Reading a Helical Interface: Successive Edits to a Minibinder

The target is a GntR-family transcriptional regulator from Lachnospiraceae, possibly a single domain of it.

Target sequence: MLEIAPRQNDQSLKQYVFATLSQNIVRLNLKPGEKLNEAEISELLGISRTPIREALLDLAEKKLVVIRPRSGTFVSFIDMDIVAQFLYLRTVVERDLSRMACDCLSPDDIDRLHENIAIQKYYYETSKPNKLLECDIRFHGEIYRICKKEFLSDVISNLSIHFDRIRYLSMTKREFILKISEHENYLHALENGDVQAAMAISDEHMAHTFEDYEWIKEAFPHYIGSSEG
Starting binder sequence: SLAELFGLEKSGKVDIDDDDVDDILDKVKGKMPPDVLARLEAILDEVKDGKLSYGQFVVAVVKLVDEVPGQVEDSTFQEVLEEVRKHIVR

Predicted complex (target, then binder):
Amino acid sequence: MLEIAPRQNDQSLKQYVFATLSQNIVRLNLKPGEKLNEAEISELLGISRTPIREALLDLAEKKLVVIRPRSGTFVSFIDMDIVAQFLYLRTVVERDLSRMACDCLSPDDIDRLHENIAIQKYYYETSKPNKLLECDIRFHGEIYRICKKEFLSDVISNLSIHFDRIRYLSMTKREFILKISEHENYLHALENGDVQAAMAISDEHMAHTFEDYEWIKEAFPHYIGSSEG
Amino acid sequence: SLAELFGLEKSGKVDIDDDDVDDILDKVKGKMPPDVLARLEAILDEVKDGKLSYGQFVVAVVKLVDEVPGQVEDSTFQEVLEEVRKHIVR
């Protein structure tokens, strides 16, 4: 069943359909391998088929769906090779951002990061993994902004959409509280100006993230495959 | 314990007075329903009375917004946090 949010004031119909379908794919309401029915989506959203078809083309470009001639459109499987390359990218970049953040961090930045962690704890406690995912993305994105790397943050966010499904799954685990503790330890290192600790904690966090994703691969093997089909 | 991990951390004292509360409410008046605004005022009064740390304030406001889905825009929520954050005692 689709979760349907209100359309934002400045969204075109195509943008709205794209956002709605991508969120439902990320949250696994639309599961890997599932066939998407344009007519059903059109009826549920009250939107004609043209913007839906255009949104499906955009989703295929992002590797969230696969369009098979004469067979239809299907939600893509999670491609662990893509996930591994993305984690490599984040590991290298975010280690160095940790070094820079120690020099760039303001008292207001510290307060904003503490407040994000408090909100993460609330959504973890209330079992809202979709909201927790939003907080996690915002936490890491804030580090990029502190270092004045907003364009890079946007690039990485666009690359992450395929991988966000496995992030969402990791946030349904009770053990995710340990990741929130890692965010706290990281912030303490930044507050203390401890460059070596901040870099080391960043590395450890990514290593633990990779381990969680390997666990998810074993727990949900039916979601894993090639993003091409 | 898990209770300790989920407990509210002492994240700083907030020093606001009646004028600060009024200023904050005036900035977001018309951006949320009157009943939600009244609930926000109650939370701000607890901060003013020293009953909530900043971290506790953040959780209280998140809970309020979460209980009234679609009634408070994210930008308004962020504005409330920003205004109170200015008064954290370092």
């Amino acid at each position: 069943m689709l979760e349907i949010a209100p359309r934002q004031n400045d969204q075109s119909l195509k943008q709205y359909v794209f956002a709605t379908l991508s969120q439902n794919i990320v949250r696994l309401n639309l599961k890997p391998g599932e066939k998407l029915n344009e007519a059903e989506i059109s009826e549920l959203l009250g939107i004609s088929r043209t913007p839906i078809r255009e949104a499906l083309l955009d989703l295929a470009e992002k590797k969230l769906v696969v369009i098979r001639p004469r067979s239809g459109t299907f939600v893509s499987f999670i491609d662990m090779d893509i996930v591994a390359q993305f984690l490599y990218l984040r590991t290298v970049v975010e280690r160095d951002l940790s070094r820079m953040a120690c020099d760039c961090l303001s008292p207001d930045d510290i307060d904003r990061l503490h407040e994000n962690i408090a909100i993460q704890k609330y959504y973890y406690e209330t079992s809202k993994p979709n909201k927790l995912l939003e907080c996690d993305i915002r936490f890491h994105g804030e580090i990029y902004r502190i270092c004045k790397k907003e364009f890079l943050s946007d690039v990485i966010s666009n690359l992450s959409i395929h991988f966000d499904r496995i992030r969402y799954l990791s946030m349904t685990k009770r053990e995710f509280i340990l990741k929130i503790s890692e965010h706290e330890n990281y912030l303490h290192a930044l507050e203390n100006g401890d460059v070596q600790a901040a870099m080391a904690i960043s590395d450890e966090h990514m290593a633990h993230t990779f381990e969680d994703y390997e666990w998810i691969k074993e727990a949900f093997p039916h979601y894993i495959g090639s993003s091409e089909g | 314990s898990l209770a300790e991990l989920f407990g509210l951390e002492k994240s700083g004292k907030v020093d606001i007075d009646d004028d600060d509360v009024d200023d904050i409410l005036d900035k977001v008046k018309g951006k949320m329903p009157p009943d939600v605004l009244a609930r926000l005022e109650a939370i701000l009064d607890e901060v003013k009375d020293g009953k909530l740390s900043y971290g506790q304030f953040v959780v209280a406001v998140v809970k309020l917004v979460d209980e009234v889905p679609g009634q408070v825009e994210d930008s308004t929520f962020q504005e409330v946090l920003e205004e109170v954050r200015k008064h954290i005692v370092r």

Structures and outcomes here are both computed, not measured, so experiments might tell a different story.

1. The starting design served as the first reference, and three edits were made to it together: F6I, E9W and D66V. In binder helix 1, F6 packed against the target's E125 and I177. In the loop that follows, E9 formed a salt bridge with target K121, though it also sat near the like-charged E184. In helix 4, D66 hydrogen-bonded to target Y122, packed on Y122 and K128, and paired its charge with K128. The combined effect was predicted to be strongly deleterious, and the reference stayed unchanged. The model settled on no reliable placement for this design, so its new contacts cannot be read. One likely factor is that valine cannot replace the charge of D66, but the three edits were not separated.

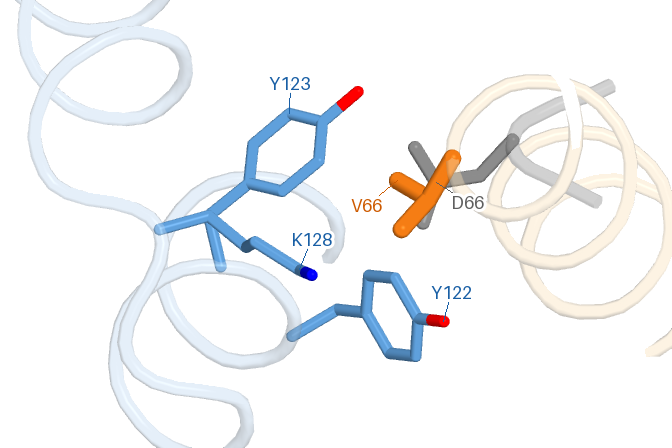
Close-up of D66V with target residues Y122, Y123 and K128; the old side chain is gray, the new one orange and the target's residues blue. Here and below, any dashes link polar atoms that lie close in one sampled model; some don't hold up in repeat predictions, and the text doesn't count them.

2. The next design carried a single edit, V62Y. V62 lies in helix 4, where it packed on the target's I119 and Y122. The predicted effect was negative, and the reference was kept. Y62 still packed on I119 but met Y123 in place of Y122, while binder residues D66 and F77 lost their packing on K128 and I119. Tyrosine is much larger than valine, and its bulk probably disturbed the neighboring contacts.

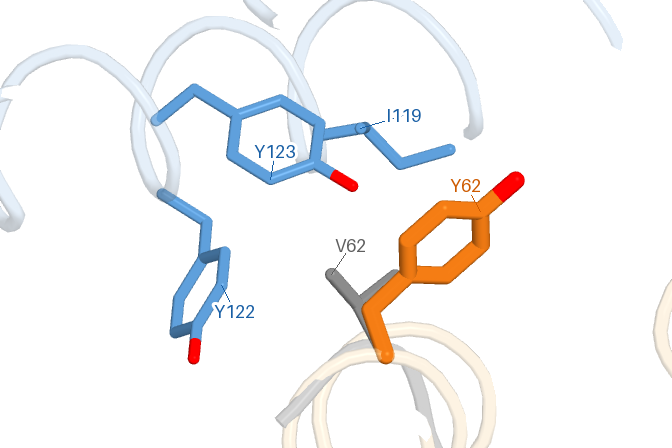
Close-up of V62Y with target residues I119, Y122 and Y123.

3. Two edits to the same reference followed, F6V and D66Q. The phenylalanine packed on target E125 and I177; the aspartate held its hydrogen bond to Y122 and its salt bridge to K128. Together the edits were computed to be highly unfavorable, and neither was carried forward. Again no dependable arrangement emerged. Glutamine is polar and can hydrogen-bond, but it is uncharged, so the loss of the ionic pairing with K128 may have mattered. The smaller side chain at position 6 may have contributed as well.

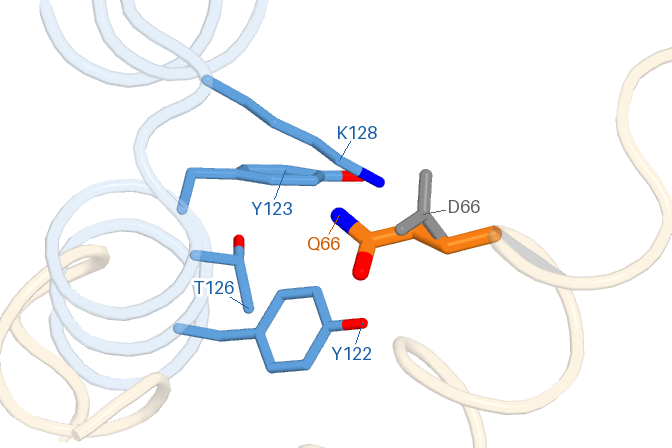
Close-up of D66Q, laid onto the earlier design's pose, with target residues Y122, Y123, T126 and K128.

4. This design paired D66Y with Q78K. D66 had the same contacts with Y122 and K128 as before, while Q78, in helix 5, made only slight contact with target E115. The pair was predicted to be strongly deleterious, so the reference remained in place. With no trustworthy pose, the new contacts are unknown. Tyrosine offers an aromatic ring and a hydroxyl but no negative charge for K128, which may explain part of the loss; the share due to Q78K is unresolved.

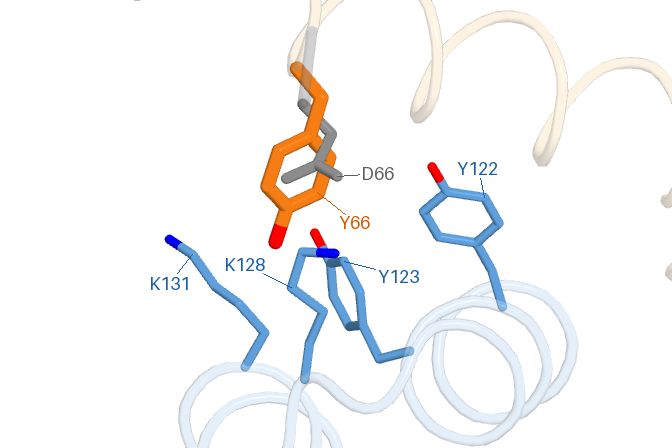
Close-up of D66Y with target residues Y122, Y123, K128 and K131.

5. L5Q and Q78D were then introduced together. L5, in helix 1, grazed the target's K121 and I177, and Q78 lightly touched E115. The predicted effect was positive, and the design became the new reference, carrying both edits. The binder shifted in its modelled pose. Q5 made no lasting contact with the target, whereas D78 formed a salt bridge with target R138. That new pairing of opposite charges is a plausible source of the gain, although L5Q was never tested apart from it.

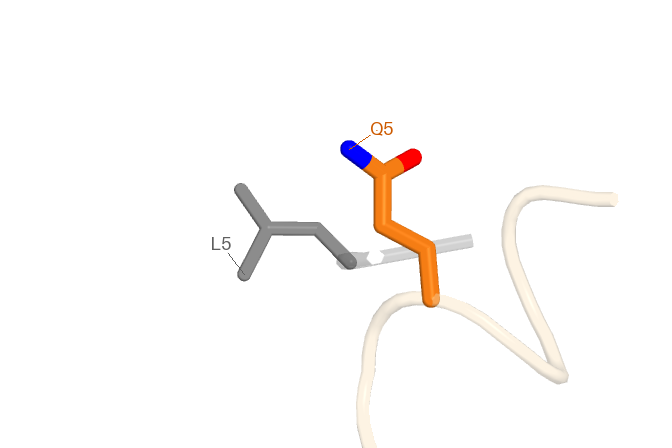
Close-up of L5Q, with the old binder laid onto the new pose; no target residue is close enough to be drawn.

6. Starting from the updated reference, the next design combined A3E with V62W. A3, in helix 1, had no lasting contact with the target; V62 now packed on I119, Y122 and Y123. The combination was computed to be highly unfavorable, and the reference was retained. E3 gained no steady contact, W62 kept I119 and Y123 but lost Y122, and binder F77 no longer packed on I119. The pose also moved. Tryptophan's size is a likely part of the problem, though A3E cannot be excluded.

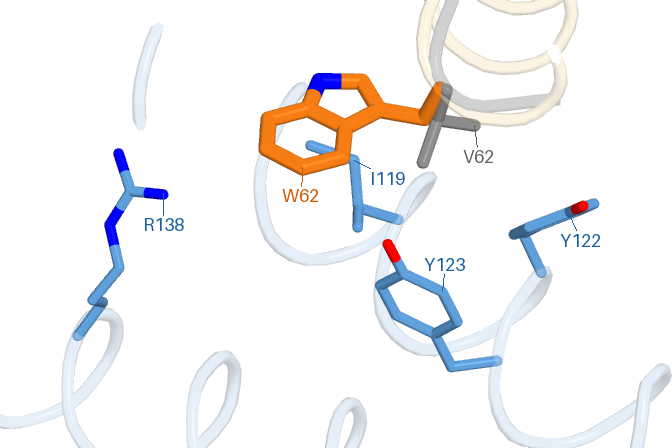
Close-up of V62W with target residues I119, Y122, Y123 and R138.

7. Three edits came next: D78G, I88N and R90N. D78 was paired with target R138. In the loop at the end of the binder, I88 packed on D111, while R90 packed on P107 and formed a salt bridge with D111. The set was predicted to be strongly deleterious, leaving the reference as it was. The model gave no reliable pose. Glycine and asparagine are both uncharged, so two ionic pairings became impossible, which probably hurt; the edits were not tested separately.

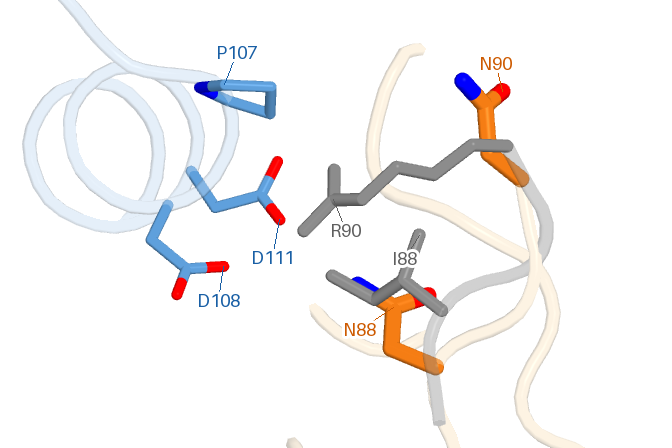
Close-up of R90N and I88N with target residues P107, D108 and D111.

8. The following design held F6L, K10N and V62L. In this reference F6 packed on target E184, K10 in the nearby loop had no steady partner, and V62 packed on I119, Y122 and Y123. The predicted effect was negative, and all three edits were dropped. L6 actually reached more of the target, packing on A118, K121 and Y122, and binder D74 gained a salt bridge with K131. However, L62 lost Y123, V58 lost E115 and I119, and K63 lost Y122 as the pose shifted. The helix 4 losses may have outweighed the gains, but the contacts do not settle the matter.

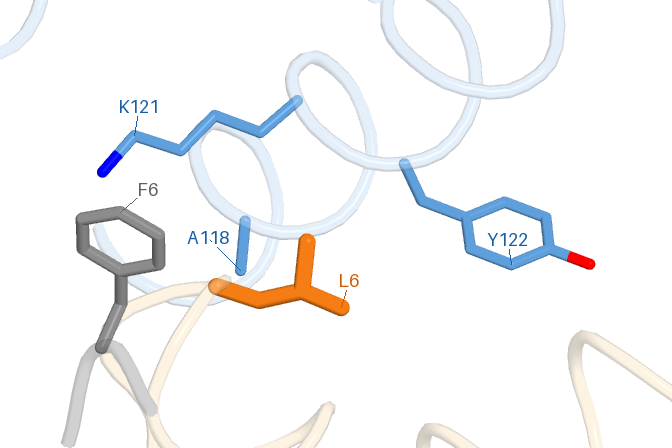
Close-up of F6L, with the old binder laid onto the new pose, and target residues A118, K121 and Y122.

9. Y54H was made as a single edit. Y54, in helix 4, hydrogen-bonded to target E115. The change was computed to be highly favorable, and H54 entered the reference. The histidine kept the hydrogen bond to E115 and also packed against that residue. Histidine can carry a positive charge, which would suit an acidic partner, so this is a reasonable though unproven explanation.

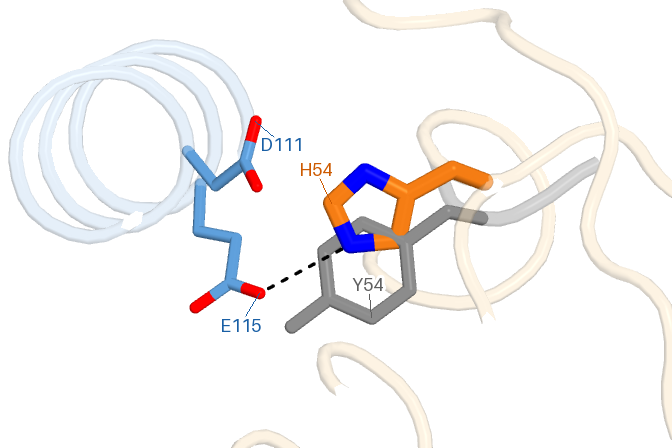
Close-up of Y54H with target residues D111 and E115.

10. V58N and D78Y were next. V58, in helix 4, packed on E115 and I119 of the target; D78 held its salt bridge to R138. The pair was predicted to be strongly deleterious, and the reference did not change. N58 barely reached E115, and binder H54 lost its hydrogen bond to the same residue. Y78 hydrogen-bonded to R138 and packed on it, but could not supply a negative charge. Replacing a greasy side chain with a polar one beside I119 probably contributed, though the two edits remain entangled.

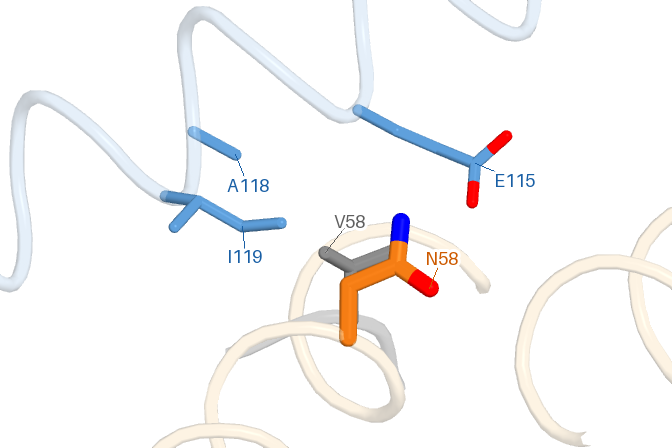
Close-up of V58N with target residues E115, A118 and I119.

11. The single edit K63L followed. K63, in helix 4, packed on target Y122. The predicted effect was negative, and severely so; the lysine was kept. L63 packed on Y122 as well, and no other contact was recorded as changed. The contacts therefore do not explain the result.

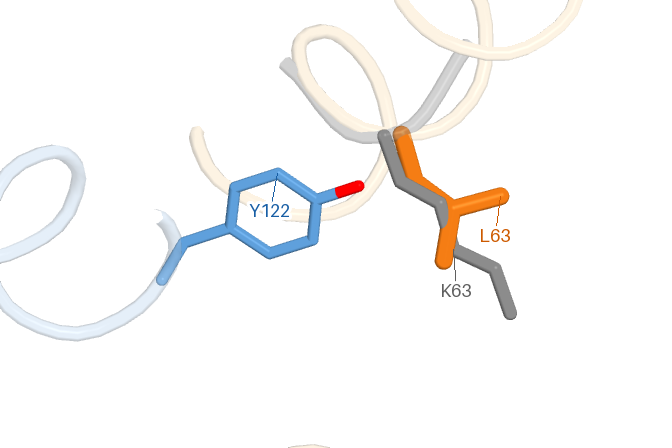
Close-up of K63L with target residue Y122.

12. This design joined G7S to V62F. G7, in the loop after helix 1, had no steady contact, and V62 packed on I119, Y122 and Y123. The combination was computed to be highly unfavorable, so the reference stood. S7 only brushed A118, and F62 kept all three of valine's partners. Elsewhere, F77 lost I119, D78 lost its salt bridge to R138, and L81 lost its packing on E115. The extra bulk of phenylalanine may have displaced helix 5, but G7S could also have played a part.

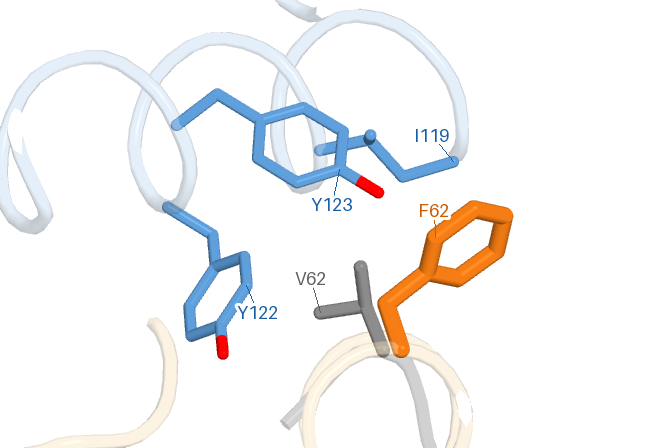
Close-up of V62F with target residues I119, Y122 and Y123.

13. G55L, K63M and I88V were tried together. G55, in helix 4, had no steady contact; K63 packed on Y122, and I88 on D111. The predicted effect was positive, and all three edits joined the reference. L55 packed on target H114, E115 and A118, M63 kept Y122, and V88 lost its contact. The backbone of G7 gained a hydrogen bond to K121, and E9 packed on E184 despite their like charges, while L81 and R85 lost packing on E115. The new nonpolar surface from L55 is a likely contributor, but no edit was isolated.

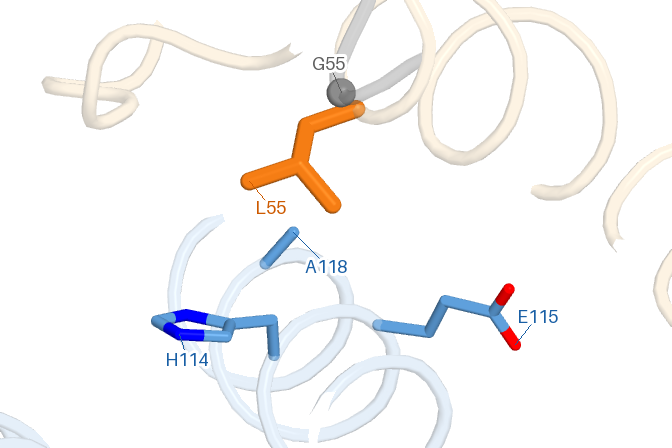
Close-up of G55L with target residues H114, E115 and A118.

14. V58Q and D66K were then combined. V58 packed on E115 and I119, while D66 hydrogen-bonded to Y122, packed on it and formed a salt bridge with K128. The pair was predicted to be strongly deleterious, and the reference was kept. No dependable pose was found. Lysine at position 66 would place like charge near K128, a probable cause of trouble, with the polar Q58 a possible second one.

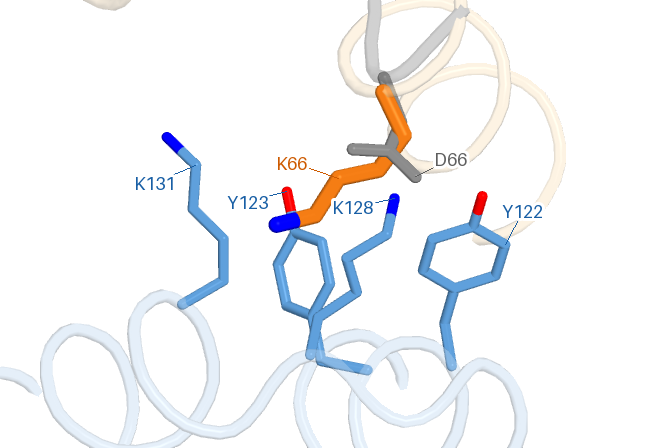
Close-up of D66K, laid onto the earlier design's pose, with target residues Y122, Y123, K128 and K131.

15. The last design combined F6I, D66H and R85V. F6 packed on Y122 and E125, and D66 kept its contacts with Y122 and K128. R85, in helix 5, formed salt bridges with D108 and E115 and packed on D111 and R112, the latter a like-charged neighbor. The set was computed to be highly unfavorable, and none of it was adopted. The model again gave no trustworthy pose. Valine cannot pair with the acidic residues that R85 served, which probably mattered, but the edits were not separated.

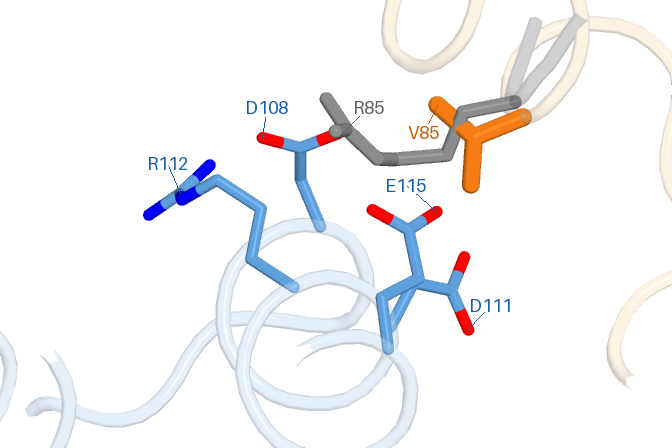
Close-up of R85V, laid onto the earlier design's pose, with target residues D108, D111, R112 and E115.

The overall best was therefore the design from trial 13, carrying L5Q, Y54H, G55L, K63M, Q78D and I88V. It was predicted to be far better than the starting design.

Final binder sequence: SLAEQFGLEKSGKVDIDDDDVDDILDKVKGKMPPDVLARLEAILDEVKDGKLSHLQFVVAVVMLVDEVPGQVEDSTFDEVLEEVRKHVVR

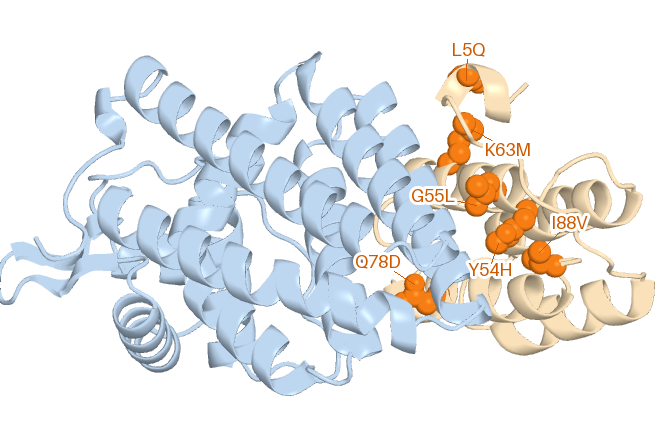
The whole final complex, with the target pale blue, the binder pale orange and the side chains that differ from the start shown as orange spheres.

What this target wants from a binder, as far as the predictions go, is a helix 4 that fits closely and charges that match. They favored a compact valine at position 62, since every larger replacement fared worse, and the tyrosine did so as a lone edit. They favored an acid at 66, facing Y122 and K128; five substitutes failed, though always in company. Histidine at 54, against E115, had the clearest support because it was tested by itself. Leucine at 55 looked useful, and valine at 58 looked better than polar side chains, but both lessons come from combined edits. At 63, leucine was unfavorable alone while methionine was accepted alongside other edits, so being nonpolar was not in itself the fault.

Around this core, the predictions favored phenylalanine at 6, an acid at 78 for R138, and arginines at 85 and 90 for the target's acidic D108, D111 and E115. Each of these rests on combined edits. What they advised against was added bulk at 62, lost or reversed charge at 66, and uncharged replacements where the binder met a charged partner.